# Exploring a minibinder's interface with EsaG

The starting design is an 83-residue minibinder modelled against EsaG, a type VII secretion system protein from Staphylococcus aureus.

Target sequence: MTFEEKLSKIYNEIANEISSMIPVEWEKVYTMAYIDDGGGEVFFNYTKPGSDDLNYYTNIPKEYNISVQVFDDLWMDLYDLFEELRDLFKEEDLEPWTSCEFDFTREGELKVSFDYIDWINSEFGQIGRQNYYKYRKFGILPETEYEINKVKEIEQYIKELEE

Starting binder: MTYKVREGKIYIVVGSVEDEEGEIAFRGPFAVNANDKEAVERMIEEAADDIIEALKSGKITEENAIEFLEELKAFAEEYRAKH

Computed backbone of the complex, before any changes:
């Protein structure tokens, strides 16, 4: 298989896995993966038809009465697919990305972008990364002044890397 | 705190509690290569920092933070004994 064929196959597997994790009708999915050689994380938000409200993936087991153990197994499979995607870059002698945005719609639109900011090896943890993602992507700030100040600190850090 | 080991990876959730209304979480699942001691130690340190941040942000109580830190310490001791 060519690189492009392998890429397309993994993209379809990722979209299918996320779709299987959402037990209700949805319209849009916004996914982020932060992964380096040591490990990482994957999270997503989805919208329901007719609403722009973001539904965070960890709420699914509680909201729909799904076993946490079953949901965590599905998450493990999702994480492994993103690691496989990253491994494909290494196999092709491409610089492995350290963040991947994976956004798709029910209608079959897909947007994938890669970046090389190594969040896992930064001073910022999962809370900061999630808060900054929501701010950058959707203009949503966290509730407390402490958290808002952390988001601004991260924003400044990113600006300095880009300059 | 929960974790599972599968094919050389540790998949771990630190920072969730279950109450009468369901699970409350401030951290999501994280995966780390079990044989990469530096990465595991970095994950442990990051989890500790996030527990402190959750406390400062009012997301968890002091009792929750102590419990999470004790669980994280127990995990670290078990990991180091095996690796």
């Amino acid at each position: 298989m060519t690189f492009e064929e392998k890429l397309s196959k993994i993209y379809n597997e990722i979209a299918n896995e996320i779709s299987s994790m959402i037990p209700v009708e949805w319209e849009k999915v916004y996914t982020m993966a932060y992964i380096d050689d040591g490990g990482g994380e994957v999270f997503f938000n989805y919208t329901k038809p007719g609403s722009d409200d973001l539904n965070y993936y960890t709420n699914i087991p509680k909201e729909y009465n799904i076993s946490v153990q079953v949901f965590d197994d599905l998450w493990m499979d999702l994480y492994d697919l993103f690691e496989e995607l990253r491994d494909l870059f290494k196999e092709e002698d491409l610089e492995p990305w350290t963040s991947c945005e994976f956004d798709f719609t029910r209608e079959g639109e897909l947007k994938v972008s890669f970046d090389y900011i190594d969040w896992i090896n930064s001073e910022f943890g999962q809370i900061g990364r999630q808060n900054y993602y929501k701010y950058r992507k959707f203009g949503i700030l966290p509730e407390t002044e402490y958290e808002i100040n952390k988001v601004k600190e991260i924003e400044q850090y990113i600006k300095e890397l880009e300059e | 705190m929960t974790y599972k080991v599968r094919e050389g990876k540790i998949y771990i959730v630190v920072g969730s509690v279950e109450d009468e209304e369901g699970e409350i979480a401030f951290r999501g699942p994280f995966a780390v290569n079990a044989n990469d001691k530096e990465a595991v130690e970095r994950m442990i340190e990051e989890a500790a920092d996030d527990i402190i941040e959750a406390l400062k942000s009012g997301k968890i109580t002091e009792e929750n933070a102590i419990e999470f830190l004790e669980e994280l310490k127990a995990f670290a001791e078990e990991y180091r004994a095996k690796h």

The binder's third strand pairs backbone to backbone with target G38 and G40. Its first two strands bring K4, R6 and K9 to an acidic target helix bearing D73, D77, D80 and E83, while its first helix lies across target I127, Y146 and E147.

All structures and outcomes here come from comparing computer predictions, not from measurements.

## F30S/A31N/E46W/K56M

Does F30S/A31N/E46W/K56M leave predicted binding better or worse than at the start?

Result: Far worse. The pose shifts, and the backbone hydrogen bond to target G40 passes from binder position 31 to 30, suggesting that strand 3 slips. Helix position 46 also loses its salt bridge to target R129. The starting design remains the current lead.

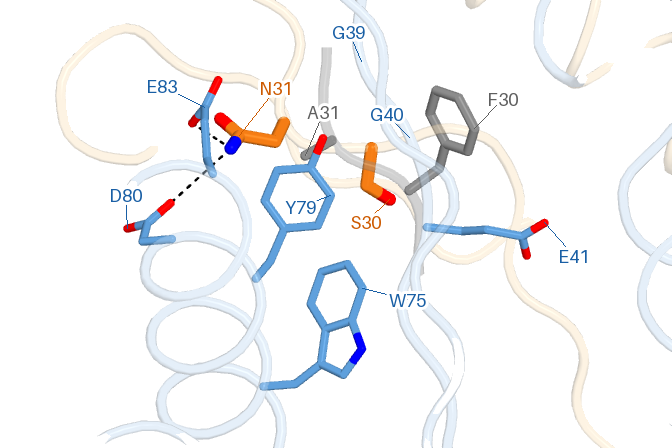
F30S/A31N near target G40, W75 and Y79, with old side chains gray, new ones orange and target residues blue. Here and below, any dashes link polar atoms that lie close in one sampled model; the description keeps to bonds found in a majority of the models.

## R6W/V13I/E53L/A54V

Is modelled binding preserved, improved or reduced following R6W/V13I/E53L/A54V?

Result: Reduced. On strand 1, tryptophan keeps R6's contact with target M76 but cannot form its salt bridges to D77 and D80. Binder D50 also loses its hydrogen bond to target Q126. No single swap can be blamed, and none is kept.

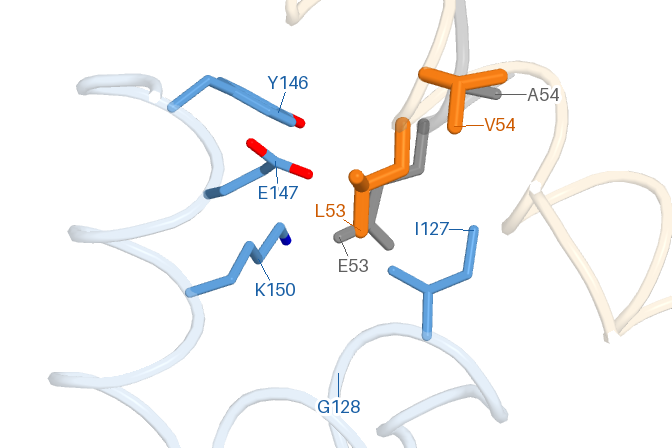
E53L/A54V beside target I127 and Y146.

## V32Y/S57I

Is the binder predicted to improve with V32Y/S57I?

Result: It appears not; little changes. Helix residue I57 reaches beyond target E147 to I127 and Y146, and strand residue Y32 rests against target G39. Contacts lost elsewhere may offset these gains. The current lead stands.

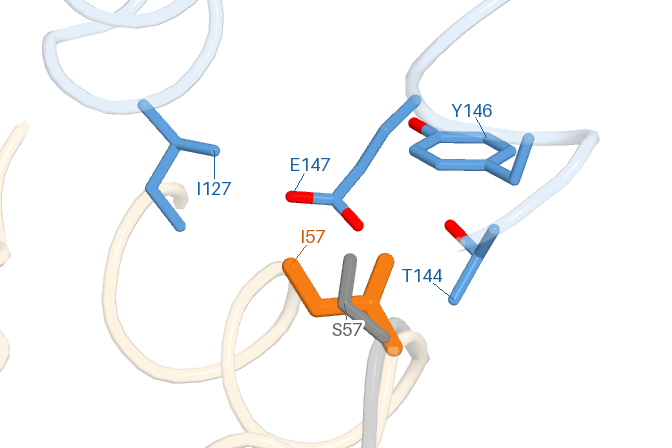
S57I beside target I127, Y146 and E147.

## V13T/R27K/P29H/S57A

Is V13T/R27K/P29H/S57A likely to make the binder stickier?

Result: Yes, it is predicted to be stickier, and becomes the current lead. On strand 3, H29 retains proline's packing against target Y57 and W75 and adds hydrogen bonds to Y57 and D72. Binder loop residue 27 leaves target Q126 for T58 and a salt bridge with D72. Engaging that acid may help, though the swaps' contributions cannot be separated.

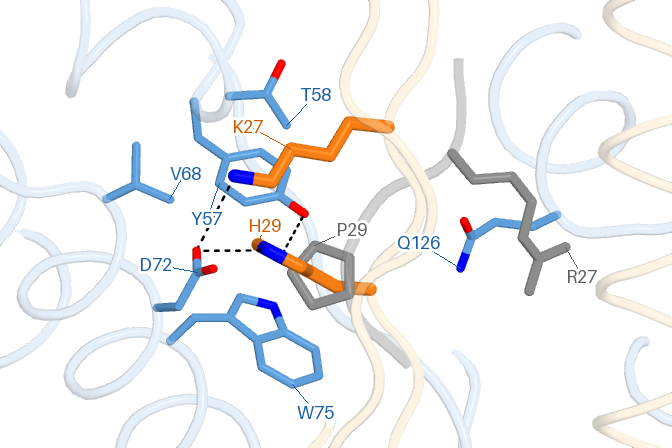
P29H/R27K among target Y57, T58, D72 and W75.

## G22E/D50W

What is the computed binding consequence of G22E/D50W?

Result: Greatly reduced binding, so neither swap is kept. Tryptophan still touches target I127 but loses helix residue D50's hydrogen bond to the Q126 backbone. Loop residue E22 gains a backbone hydrogen bond with target K62, while binder E18 loses its salt bridge there. Either disruption could matter.

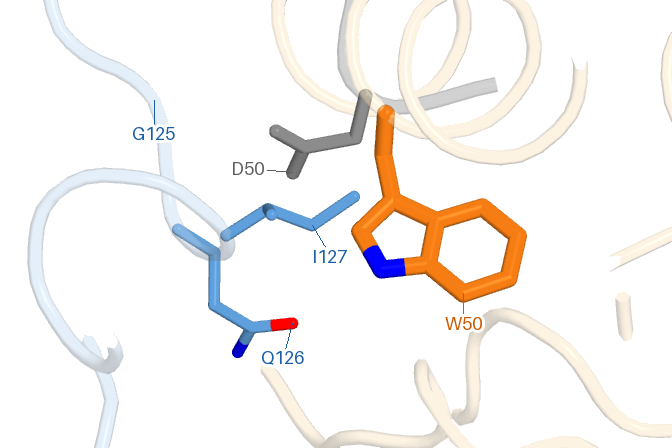
D50W beside target G125, Q126 and I127.

## E53F/N64Q

Does E53F/N64Q leave predicted binding better or worse than the current lead's?

Result: Better, and both swaps carry forward. Where helix residue E53 meets only target Y146, phenylalanine also reaches I127, E147 and K150. Binder Q64 makes no lasting target contact, so the ring's broader nonpolar packing is the likelier explanation.

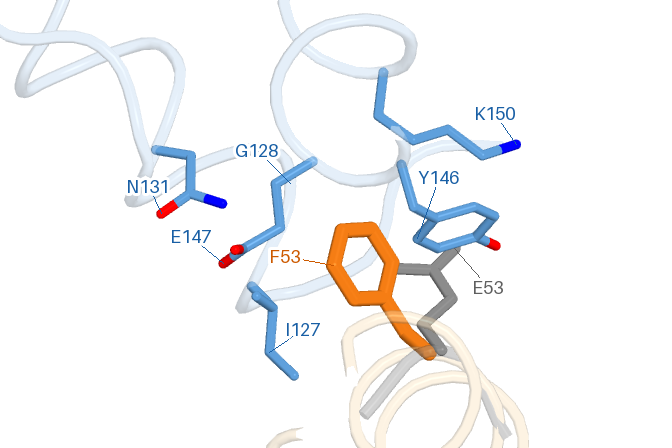
E53F among target I127, Y146, E147 and K150.

## H29L/N33Q

Is modelled binding preserved, improved or reduced following H29L/N33Q?

Result: Preserved, and the current lead stays. Leucine gives up histidine's side-chain hydrogen bonds but still lies against target Y57 and W75, suggesting that those bonds are dispensable. Further along strand 3, Q33 adds a hydrogen bond to target E83, which may compensate.

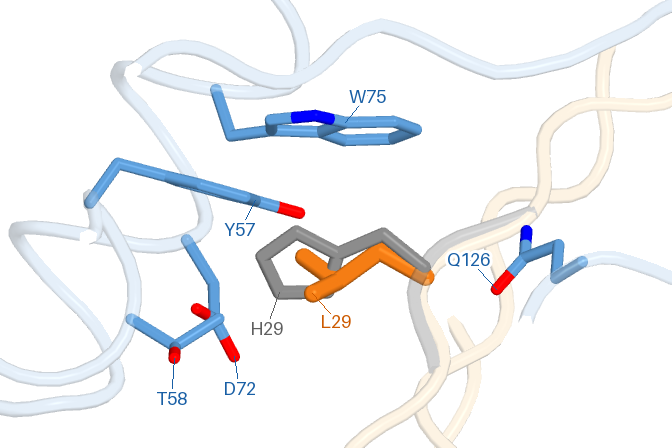
H29L near target Y57, D72, W75 and Q126.

## H29L/V32A/F53E/K56E

Is the binder predicted to improve with H29L/V32A/F53E/K56E?

Result: It appears not; the variant roughly ties and is set aside. Binder L29 again contacts target Y57 and W75. Glutamate at binder position 53 trades broad packing for a hydrogen bond to target Y146 and a salt bridge to K150, so the ring seems replaceable in this combination.

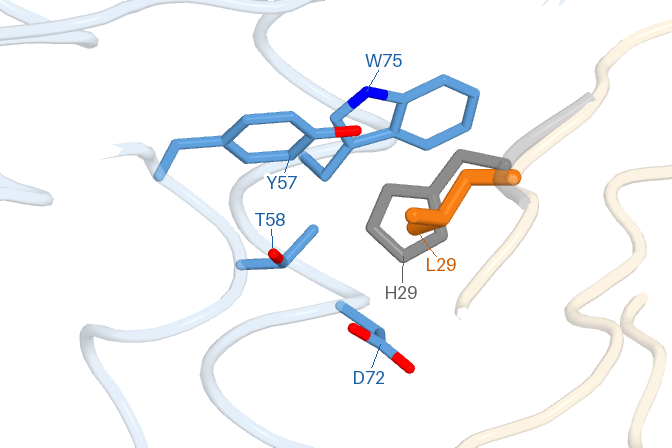
H29L near target Y57, T58, D72 and W75.

## E23K/G28Q

Is E23K/G28Q likely to make the binder stickier?

Result: Yes, slightly stickier in the prediction, making this the current lead. Glycine on strand 3 only grazes target Q126, whereas glutamine hydrogen-bonds to Q126 and Q130 and leans on I127, which may explain the gain. Loop residue K23 merely brushes target N59 and E63, though its charge may suit the latter.

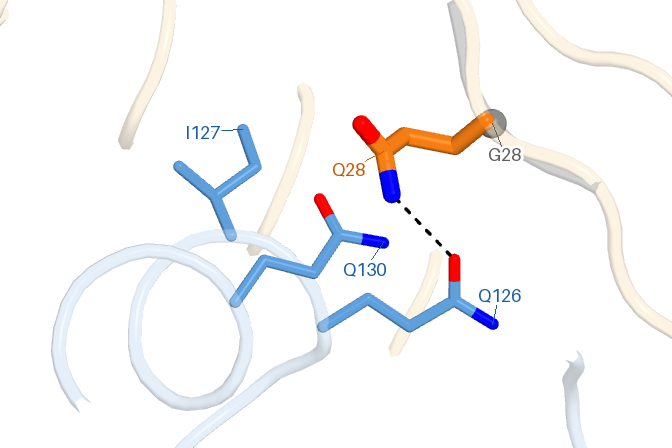
G28Q beside target Q126, I127 and Q130.

## F30L/K59N

What is the computed binding consequence of F30L/K59N?

Result: Essentially unaltered binding, and neither swap is adopted. Leucine takes over phenylalanine's contact with target Q126. Binder loop position 59 loses salt bridges to target E143 and E147, perhaps balanced by a new one between binder K23 and target E63.

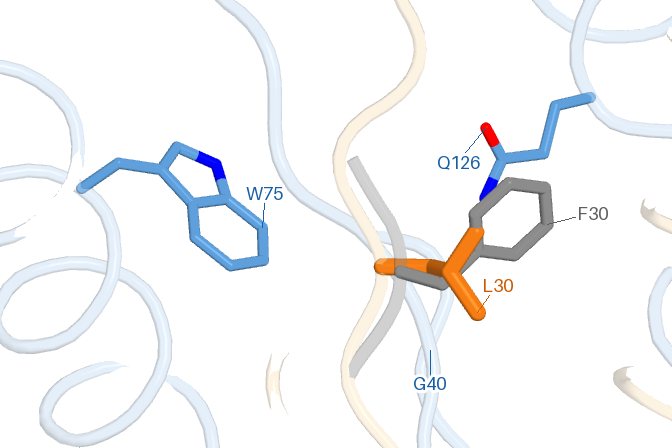
F30L near target G40, W75 and Q126.

## R6N/Y11Q/A31Y/D50K

Does R6N/Y11Q/A31Y/D50K leave predicted binding better or worse?

Result: Far worse, so the current lead holds. Binder N6 loses steady contact with the acidic helix, and Q11 on strand 2 lacks tyrosine's hydrogen bond to target D80. Binder Y31 adds bulk against target W75 and M76, while binder K50 loses the hydrogen bond to target I127's backbone. The cost may be shared.

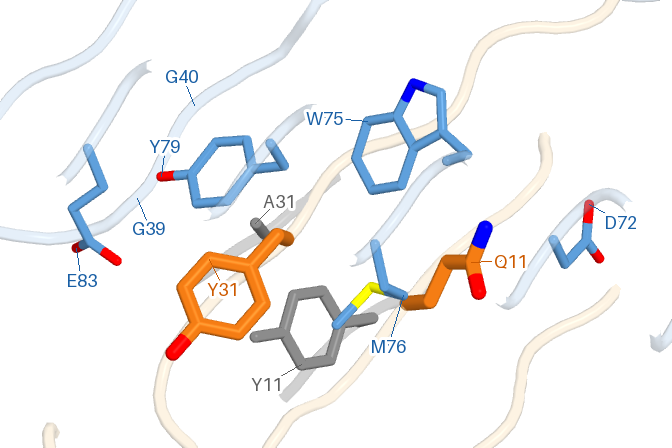
A31Y/Y11Q among target D72, W75, M76 and Y79.

## G22Q/Q28W/F30S/D50T

Is modelled binding preserved, improved or reduced following G22Q/Q28W/F30S/D50T?

Result: Reduced, and the variant is dropped. Binder W28 lacks glutamine's hydrogen bonds to target Q126 and Q130, the small S30 no longer rests on target Q126, and T50 loses the bond to target I127's backbone. Together these probably loosen the modelled hold on that helix.

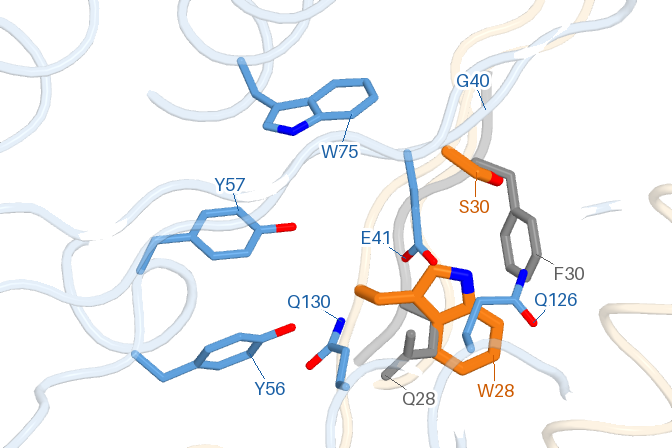
Q28W/F30S near target G40, W75, Q126 and Q130.

## D19N/N33K

Is the binder predicted to improve with D19N/N33K?

Result: It appears not; the two are about level, and the current lead remains. Binder K33 keeps the backbone pairing with target G38 and gains contact with D37, but approaches target K90, whose like charge may cancel any benefit. Binder loop position 19 stays off the interface.

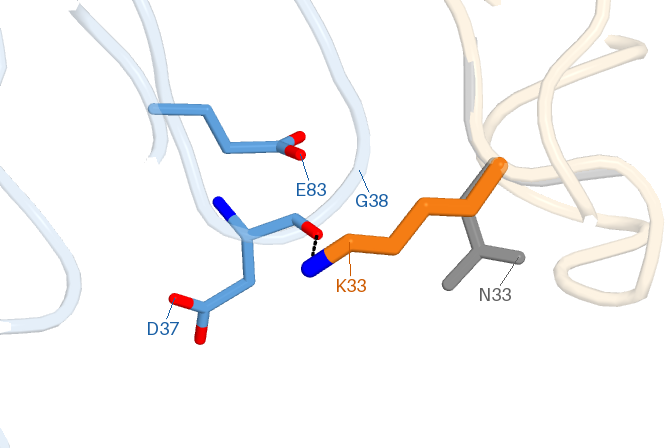
N33K beside target D37, G38 and E83.

## R6M/F30W/A31V/N33Y

Is R6M/F30W/A31V/N33Y likely to make the binder stickier?

Result: No, expected binding is about unchanged, and nothing carries forward. Strand 3 keeps its backbone pairing, with W30 against target Q126, V31 reaching target W75 and Y33 hydrogen-bonding to target E83. Binder M6 touches target M76 without arginine's salt bridges, so these appear inessential here.

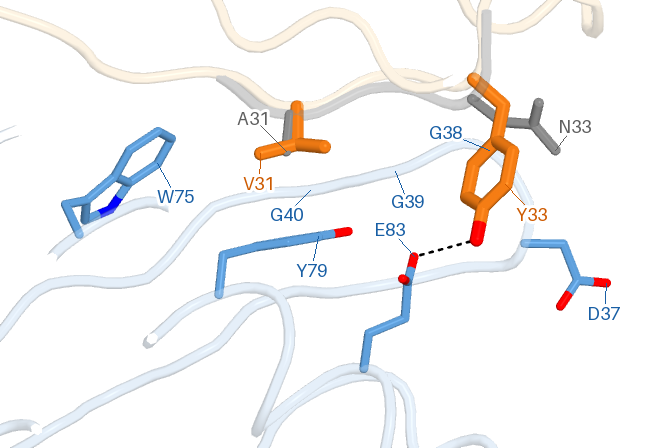
A31V/N33Y near target G38, G40, W75, Y79 and E83.

## A31S/E46S

What is the computed binding consequence of A31S/E46S?

Result: About equal binding, leaving the current lead in place. Binder S31 preserves alanine's contacts with target G40 and Y79. Helix residue S46 gives up bonds to target Q126 and R129, and the contacts do not explain why that costs so little.

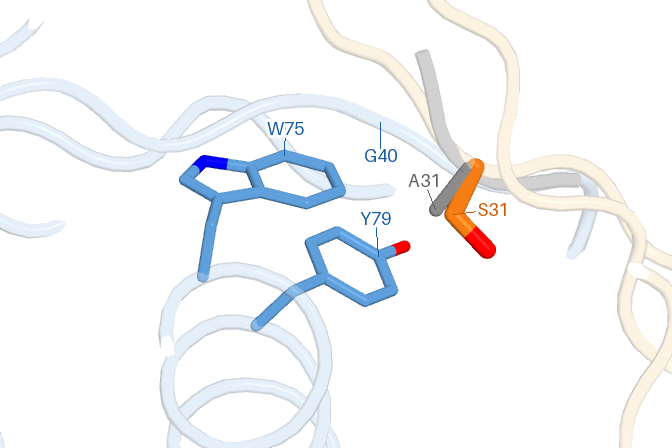
A31S beside target G40, W75 and Y79.

## What does EsaG want from a binder?

The best design carries V13T/E23K/R27K/G28Q/P29H/E53F/S57A/N64Q. It is predicted to bind far better than the start, with a confidently modelled interface.

Final binder: MTYKVREGKIYITVGSVEDEEGKIAFKQHFAVNANDKEAVERMIEEAADDIIFALKAGKITEEQAIEFLEELKAFAEEYRAKH

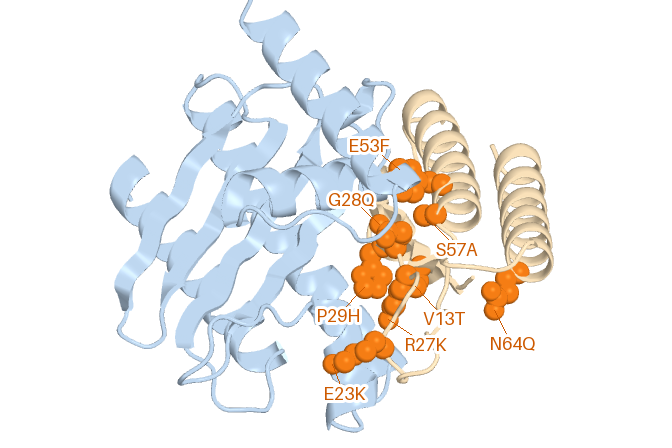
The final complex, with the target pale blue, the binder pale orange and side chains that differ from the start as orange spheres.

The predictions favor a binder whose third strand stays paired with target G38 and G40. Binder position 31 suits small side chains (alanine, serine or valine), 30 suits sizeable hydrophobic ones, and 33 is permissive, probably because its backbone does the pairing. Histidine or leucine at binder 29 covers target Y57 and W75. Binder K27 facing target D72, and binder Q28 facing target Q126 and Q130, both accompany predicted gains.

On the binder's helix, the predictions favor aspartate at 50, hydrogen-bonding to the backbone of target Q126 and I127. Phenylalanine at binder 53 fits the patch around target Y146, though glutamate serves in one combination. Binder K4, R6, K9 and Y11 complement the target's acidic helix, with methionine tolerated at 6.

The changes to avoid are replacing D50, shrinking F30 to serine, placing asparagine or tyrosine at 31, and stripping R6 and Y11 together. Each appears only in variants with weaker predicted binding, though always alongside other swaps.